# Side-chain replacements in a minibinder against an archaeal protein

The target was the Tetracyclin repressor-like C-terminal domain-containing protein from Archaea.

Target sequence: MDYYPSVALTPEFRQRIEDSMHGIIMTIPTLKQEYPKLKGDWKFEHDFDFIYGIIIGQILGSCLTAFKMVHEREATSEEILMIGEIIESYFPLIRNEIMHA

Starting minibinder sequence: DKAEEAIEKVMEEELKEIEKLEDEKDKEEARSVLKELVKQYLFAYRLIKKQAERNGRDPEKTLKGIARYLALALRNQADFLLDMIEYRAELRQ

The predicted pose of the binder on its target:
């Protein structure tokens, strides 16, 4: 087995993820204004869950892409879970912005 | 399509930021990733547009804000990836 770092999710990597999440959160007001225009076409039933899924999907996809760029390999299952924990720490802020933006 | 122009404008602006990187291999990777992201966002918009047209809606009247949202999301993701390329360069020093 090739040696590789056991700590790929440094505090600096985590901080950049958090900065990106704040940027994505800032886009929520625009999405809230515009998503009703999609409802008749896409026939989703639960507006909150629809927006929440869009936001979380963007964040997770961005983080996994960034991990691959930085470390030149796919994140392992354990590393994906660790990224998920960082994202989960922002769920209250994300939910609040969706509710009140 | 003016809505697609908003997304393409983000690509043009981010390409200028990519040129500020020092490493030519990093620039090539950043350009490749950016072009793929732009393709994904344009594809997403075109799906939304096609569905609106099938339902008798005029995309120019109804989807300009959706295109603006997609451009904002693209910009945020592209900026994040550039920041991560710079972080990677720091790790290599």
């Amino acid at each position: 087995m090739d040696y590789y770092p056991s700590v790929a999710l440094t505090p600096e990597f985590r901080q950049r993820i958090e900065d990106s999440m704040h940027g994505i959160i800032m886009t929520i007001p625009t999405l809230k204004q515009e998503y009703p225009k999609l409802k008749g076409d896409w026939k989703f039933e639960h507006d909150f869950d629809f927006i929440y899924g869009i936001i979380i999907g963007q964040i997770l996809g961005s983080c996994l892409t960034a991990f691959k760029m930085v470390h030149e390999r796919e994140a392992t299952s354990e590393e994906i879970l660790m990224i998920g924990e960082i994202i989960e720490s922002y769920f209250p802020l994300i939910r609040n912005e969706i509710m009140h933006a | 399509d003016k809505a697609e122009e908003a997304i393409e404008k983000v690509m043009e602006e981010e390409l200028k930021e990519i040129e500020k990187l020092e490493d030519e291999k990093d620039k090539e990777e950043a350009r490749s990733v950016l072009k793929e992201l732009v393709k994904q966002y344009l594809f997403a918009y075109r799906l939304i547009k096609k569905q609106a047209e099938r339902n008798g809606r005029d995309p120019e009247k109804t989807l300009k804000g959706i295109a603006r949202y997609l451009a904002l999301a693209l910009r945020n993701q592209a900026d994040f990836l550039l920041d991560m390329i710079e972080y990677r360069a720091e790790l290599r020093q």

All structures and changes in binding described here were predicted, not measured.

## 1. I48A+A73E+L91F

In the starting binder, Ile48 rested against target Trp42, while Ala73 and Leu91 only grazed target Gln58 and Val70, respectively. If tested, the variant was expected to fall behind the starting design, which remained the current lead.

Ala48 still met target Trp42, Phe91 reached target His71, and Glu73 hydrogen-bonded to target Thr27 beside Gln58. Partly burying a carboxylate may have cost more than that bond returned, although no replacement was tried alone.

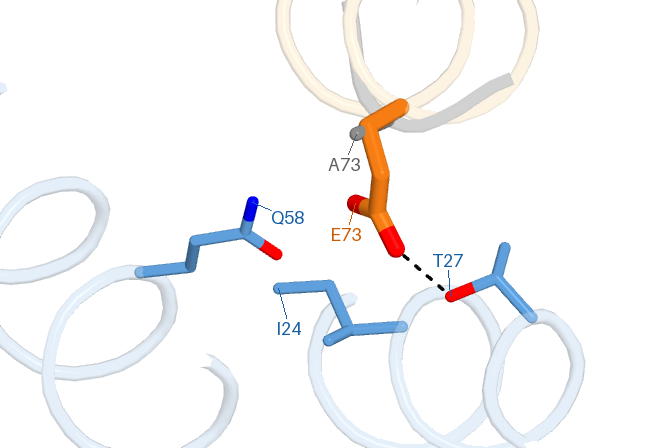
The binder's A73E replacement, old side chain in gray and new in orange, with target Ile24, Thr27 and Gln58 in blue. These views use one predicted model apiece and draw its polar contacts as dashes; the description keeps to bonds found in a majority of the models.

## 2. L63M+F80Q

Binder Leu63 had no lasting contact with the target, whereas Phe80 spread across target Arg16, Ile17, Ser20, Ser62, Cys63 and Ala66. Predicted affinity was essentially unaltered, and neither replacement was kept.

Met63 stayed clear of the target, and Gln80 hydrogen-bonded to both target serines. Polar bonds apparently could compensate for the ring's broad packing.

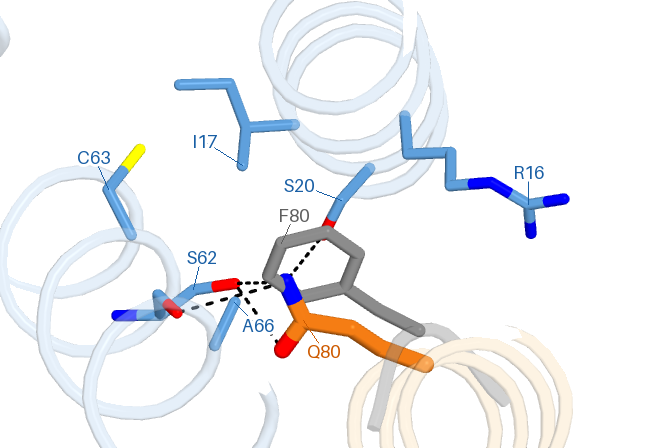
Binder F80Q among target Arg16, Ile17, Ser20, Ser62, Cys63 and Ala66.

## 3. Q77I+F80D+L81V

This round changed binder Phe80 again, along with Gln77, which hydrogen-bonded to target Ser62, and Leu81, which lay against target Thr65, Ala66 and Met69. Against the current lead, the variant lost on predicted binding and was dropped.

Ile77 merely brushed target Ser62, Val81 retained only target Met69, and Asp80 hydrogen-bonded to target Ser20. Stripping water from a charged group at the former phenylalanine site was one plausible cost.

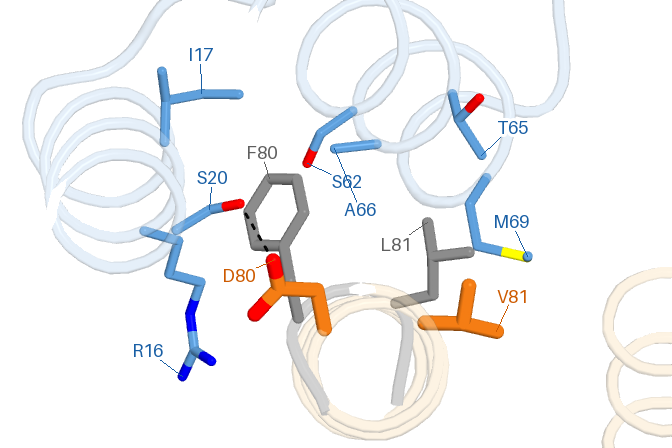
Binder F80D+L81V with nearby target residues, including Ser20, Thr65, Ala66 and Met69.

## 4. Q51K+F80T

Binder Gln51 leaned on target Asp41, and Phe80 covered the patch around target Ser20 and Ser62. Following these replacements, the binder was predicted to hold the target more tightly, and it became the current lead.

Lys51 stayed against target Asp41, where its positive charge probably helped, although no salt bridge was modelled. Thr80 offered target Ser20 a compact, neutral hydrogen-bond partner. The two contributions could not be separated.

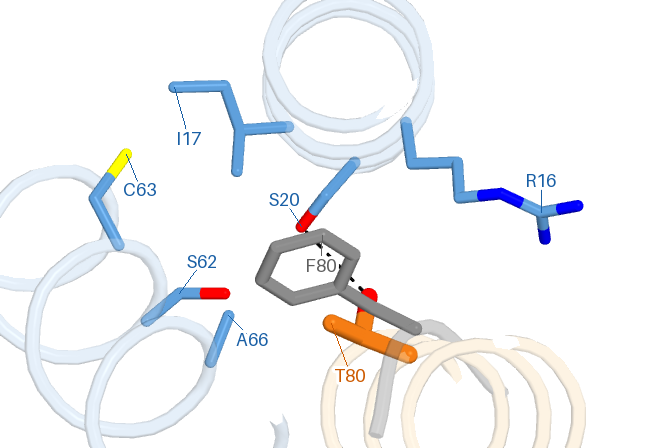
Binder F80T beside target Arg16, Ile17, Ser20, Ser62, Cys63 and Ala66.

## 5. Y41H+Y87D

Binder Tyr41 scarcely reached target Gln58, while Tyr87 hydrogen-bonded to target Thr10 and nestled among Glu12, Phe13, Arg16 and Val70. When binding was computed, the result was a large loss relative to the current lead, and the pair was discarded.

The binder could not be placed reliably on the target, leaving the new contacts unknown. Asp87 would presumably have sacrificed the ring's packing and brought negative charge near target Glu12.

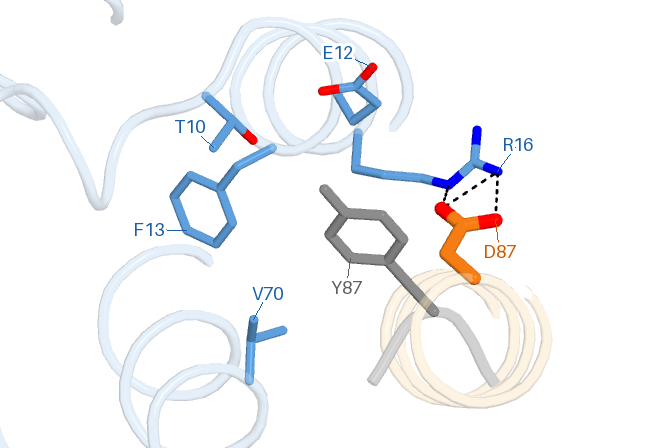
The site of binder Y87D, with target Thr10, Glu12, Phe13, Arg16 and Val70.

## 6. L72R+A73P+R88V

Binder Leu72 touched target Thr27, and Ala73 skimmed target Gln58. Binder Arg88 hydrogen-bonded to the backbone of target Met69 and lay along Met69, Val70 and Glu72. In a test, this variant was expected to trail the current lead badly, and it was not retained.

No dependable model of the complex emerged. Proline may have disturbed the binder's third helix at this position, and valine could not have supplied arginine's side-chain hydrogen bond.

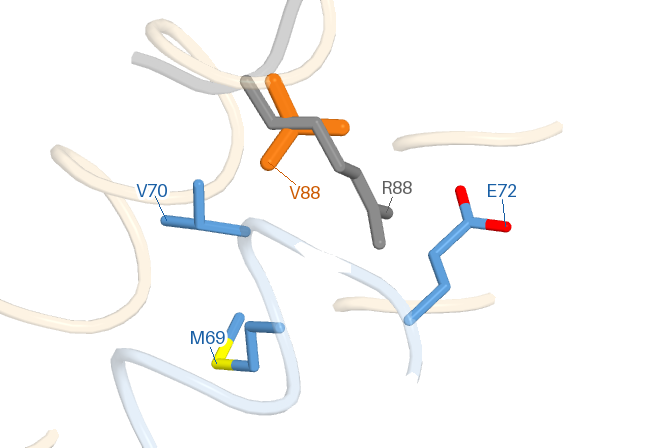
The site of binder R88V, with target Met69, Val70 and Glu72.

## 7. N55Y+Y87W

Binder Asn55 hydrogen-bonded to target Asp41, as Tyr87 did to target Thr10. Predicted affinity was compromised, so the current lead stood.

Tyr55 touched target Asp41 without a hydrogen bond. Trp87 preserved the tyrosine's packing but bonded to target Glu12 instead, and binder Glu90 lost its salt bridge to target Arg16. The larger side chains may have upset this polar network.

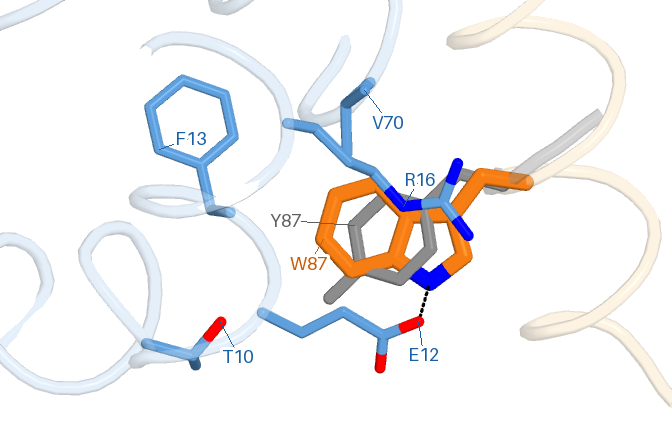
Binder Y87W among target Thr10, Glu12, Phe13, Arg16 and Val70.

## 8. V33F+Q77P+Y87L

Binder Val33 contacted target Met69, Gln77 lightly touched target Gln58, and Tyr87 occupied the site around target Phe13. Against the current lead, the variant likely tied on predicted binding, and it was set aside.

Phe33 met target Thr65, Pro77 made no persistent contact, and Leu87 kept the tyrosine's packing partners without its hydrogen bond. This suggested that hydrophobic bulk mattered more than the hydroxyl at binder position 87. The contacts did not explain why a helical proline was tolerated.

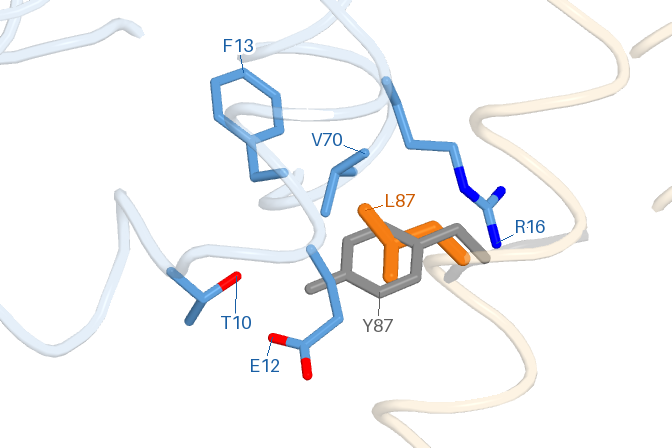
Binder Y87L with target Thr10, Glu12, Phe13, Arg16 and Val70.

## 9. K51N+G65R

Binder Lys51 lay against target Asp41, and Gly65 hardly touched target Glu34. With these replacements, the binder was expected to bind far less tightly, and both were rejected.

Asn51 only grazed target Asp41 and Trp42. Arg65 reached target Glu34 but also approached target Lys37. A lost attraction and a new repulsion could both have contributed.

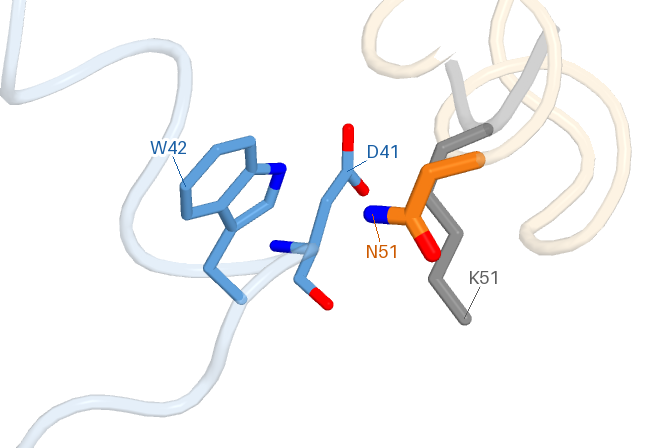
Binder K51N near target Asp41 and Trp42.

## 10. I66V+Y69Q+N76H

Binder Ile66 contacted target Glu34 and Leu38, and Asn76 sat over target Gly23. Binder Tyr69 covered target Thr27, Thr30 and Leu31 and hydrogen-bonded to Gln58. The binding prediction showed a loss relative to the current lead, which stayed in place.

Val66 added contact with target Tyr35, Gln69 hydrogen-bonded to target Thr27, Tyr35 and Gln58, and His76 bonded to the backbone of target Gly23. These gains did not explain the loss, though a flexible amide may have filled the site less well than a ring.

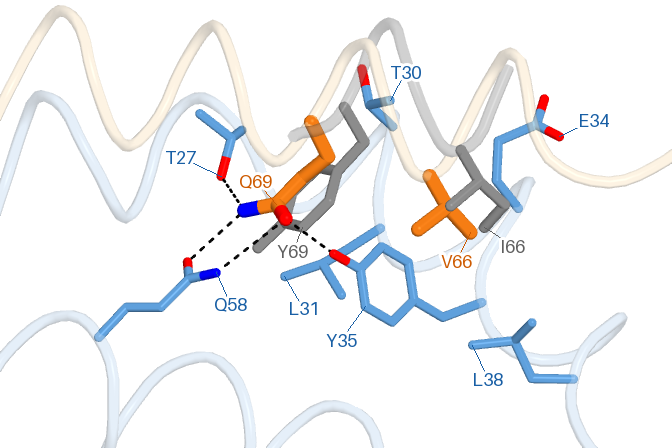
Binder I66V+Y69Q with target Thr27, Thr30, Leu31, Glu34, Tyr35, Leu38 and Gln58.

## 11. R68K+Y69W+A73V

Binder Arg68 had no regular target partner, Tyr69 lay on target Thr27, Thr30 and Leu31, and Ala73 just reached target Gln58. If tested, the variant was expected to come out ahead of the current lead, and all three replacements were carried forward.

Trp69 kept the tyrosine's packing, extended it to target Ile54 and Gln58, and hydrogen-bonded to target Thr27. Val73 settled against target Thr27 and Gln58, while Lys68 remained uninvolved. Fuller coverage of this patch probably helped, but no single replacement could be credited.

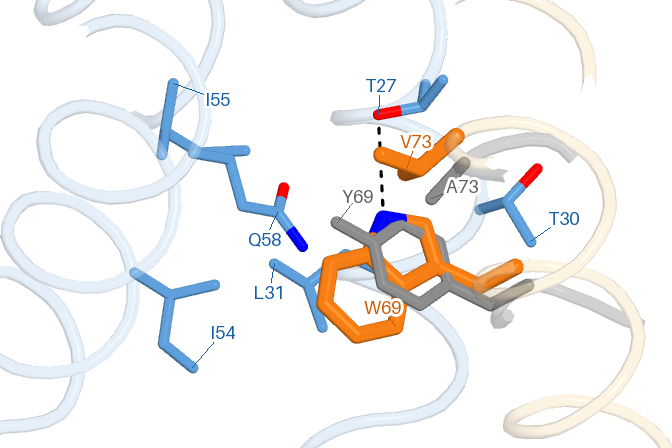
Binder Y69W+A73V with target Thr27, Thr30, Leu31, Ile54, Ile55 and Gln58.

## 12. K51Q+R88W

Binder Lys51 adjoined target Asp41, and Arg88 bonded to the backbone of target Met69 while touching Val70 and Glu72. Computed affinity was severely compromised, and the variant was abandoned.

Gln51 lost steady contact with the target, and Trp88 held only target Val70. Each replacement removed a positive charge near a target carboxylate, a plausible cost consistent with rounds 6 and 9.

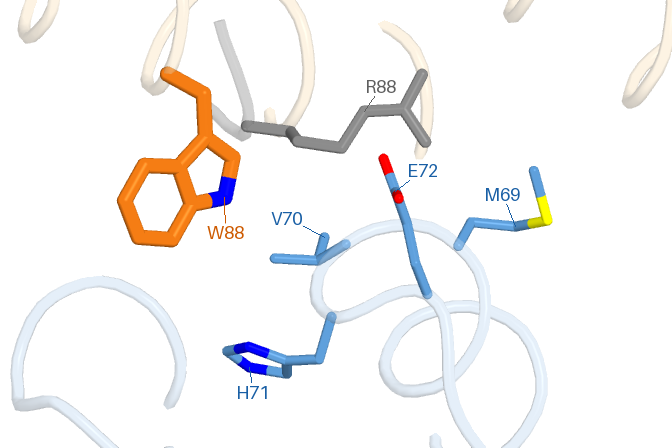
Binder R88W beside target Met69, Val70, His71 and Glu72.

## 13. A52S+D83L+Y87T

Binder Ala52 brushed target Asp41, Asp83 formed a salt bridge with target Arg16, and Tyr87 filled the neighboring site. Against the current lead, this combination lost heavily on predicted binding and went no further.

Ser52 changed little, and Leu83 touched target Arg16 without pairing charges. Thr87 hydrogen-bonded to that arginine but no longer reached target Phe13 or Val70. Because the salt bridge had also vanished in round 8 without net penalty, lost packing seemed the likelier cause.

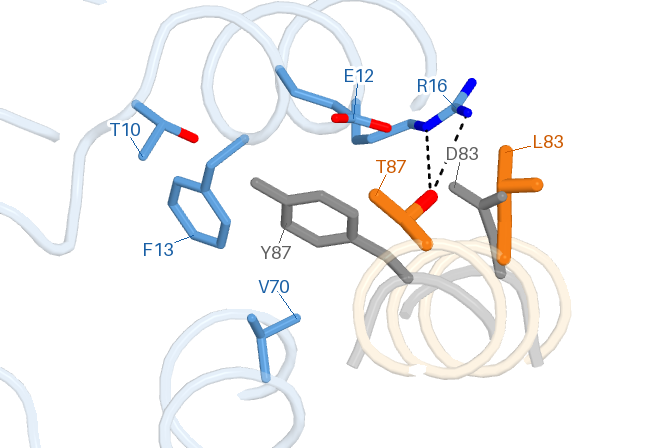
Binder D83L+Y87T with target Thr10, Glu12, Phe13, Arg16 and Val70.

## 14. L72K+V73M+I85V

Binder Leu72 rested on target Thr30, Val73 on target Thr27 and Gln58, and Ile85 on target Met69. After the replacements, the binder was predicted to bind about as tightly as the current lead, which was retained.

Lys72 hydrogen-bonded to target Thr30, Met73 additionally reached target Ile24, and Val85 kept target Met69. These positions appeared tolerant, though opposing effects could have cancelled.

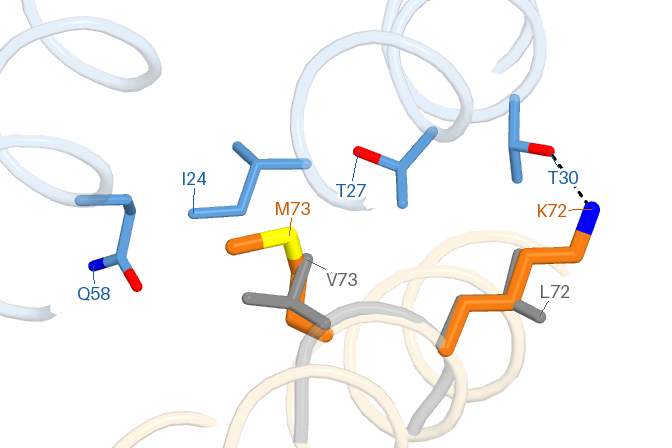
Binder L72K+V73M with target Ile24, Thr27, Thr30 and Gln58.

## 15. V33F+R57K+L72Q

Binder Val33 touched target Met69, Leu72 touched target Thr30, and the loop residue Arg57 formed a salt bridge with target Asp41. When binding was modelled, the result was near parity with the current lead, and nothing was adopted.

Lys57 preserved the salt bridge and bonded to the backbone of target Lys37. Phe33 added target Thr65, and Gln72 hydrogen-bonded to target Thr30. Each kept its former partner, which probably explained the tie.

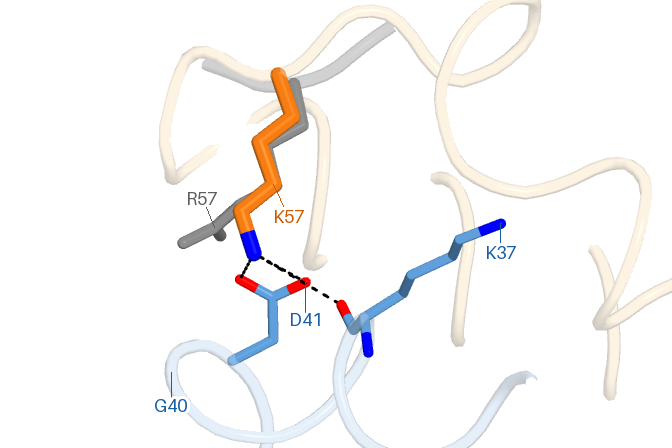
Binder R57K near target Lys37, Gly40 and Asp41.

## 16. K51H+A52Y+N76F

Binder Lys51 pressed against target Asp41, which Ala52 only skimmed. Binder Asn76 lay over target Gly23 and bonded to the backbone of Ser20. If tested, the variant was expected to finish far behind the current lead, and it was discarded.

His51 made no stable contact, and Tyr52 hydrogen-bonded to target Asp41 while binder Asn55 ceased to. Phe76 met target Gly23 and Thr27 but lost the backbone bond. Removing the lysine's charge and disrupting existing hydrogen bonds were both credible causes.

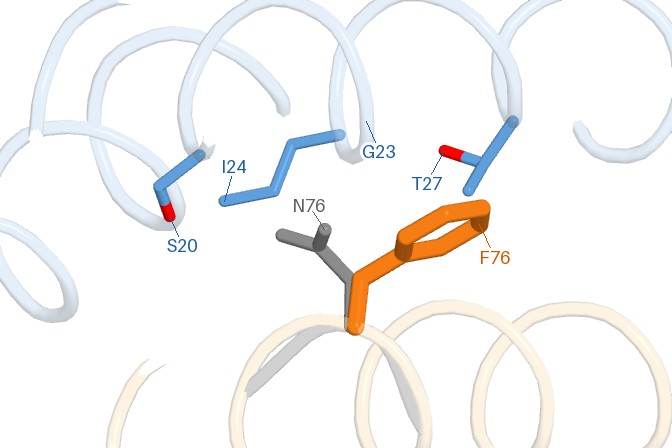
Binder N76F with target Ser20, Gly23, Ile24 and Thr27.

## 17. L81M+I85L

Binder Leu81 and Ile85 both leaned on target Met69. Predicted affinity was about unchanged, leaving the current lead in place.

Met81 and Leu85 maintained those contacts, although binder Arg88 lost its packing against the same residue. The target's flexible methionine seemed to accept differently shaped hydrophobic partners.

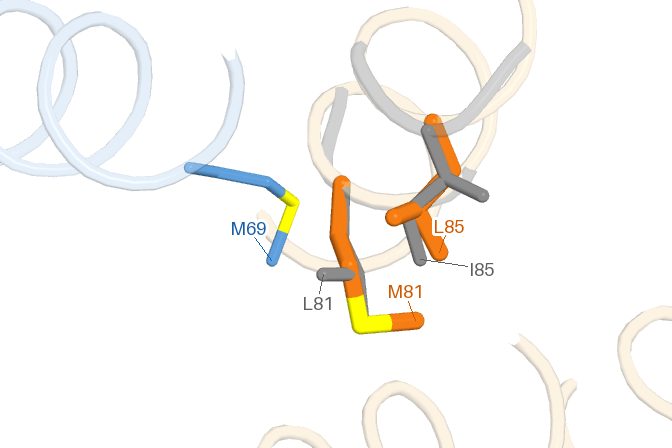
Binder L81M+I85L beside target Met69.

## The resulting design and the target's preferences

The best design arose in round 11 and carried Q51K+R68K+Y69W+A73V+F80T. It was predicted to bind far better than the starting design, with a confidently modelled interface.

Final sequence: DKAEEAIEKVMEEELKEIEKLEDEKDKEEARSVLKELVKQYLFAYRLIKKKAERNGRDPEKTLKGIAKWLALVLRNQADTLLDMIEYRAELRQ

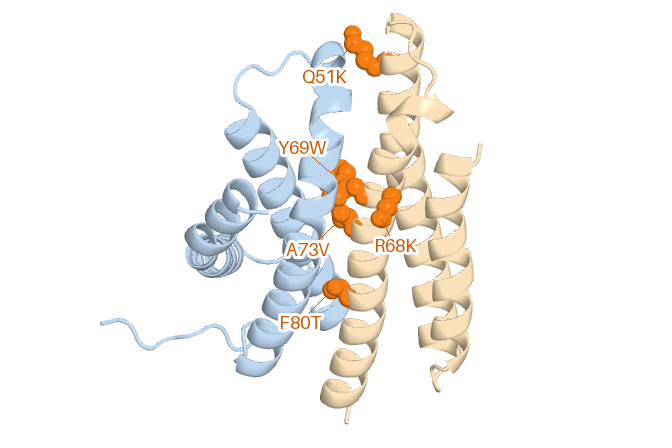
The final complex, with the target in pale blue, the binder in pale orange and side chains differing from the start as orange spheres.

Because replacements always came in groups, the preferences of individual positions remained inferences. Along the binder's third helix, the predictions favored a large aromatic residue at 69 together with valine or methionine at 73, covering the target around Thr27 and Gln58. They also favored neutral hydrogen-bonding residues, Asn76 and Thr80, opposite target Ser20. Tyrosine or leucine suited binder position 87, against target Phe13 and Val70, where the unvaried binder Met84 also packed.

On the flanks, the predictions favored binder Lys51, Asn55 and a positive residue at 57 around target Asp41, and binder Arg88 beside target Met69 and Glu72. Binder position 72 accepted lysine or glutamine, while 81 and 85 tolerated some hydrophobic exchanges.

The predictions disfavored variants that removed the binder's positive charge at 51 or 88, put an acid at 73 or 80, introduced proline at 73 or a ring at 55 or 76, or made 87 small and polar. Additional hydrogen bonds alone were no assurance of tighter predicted binding.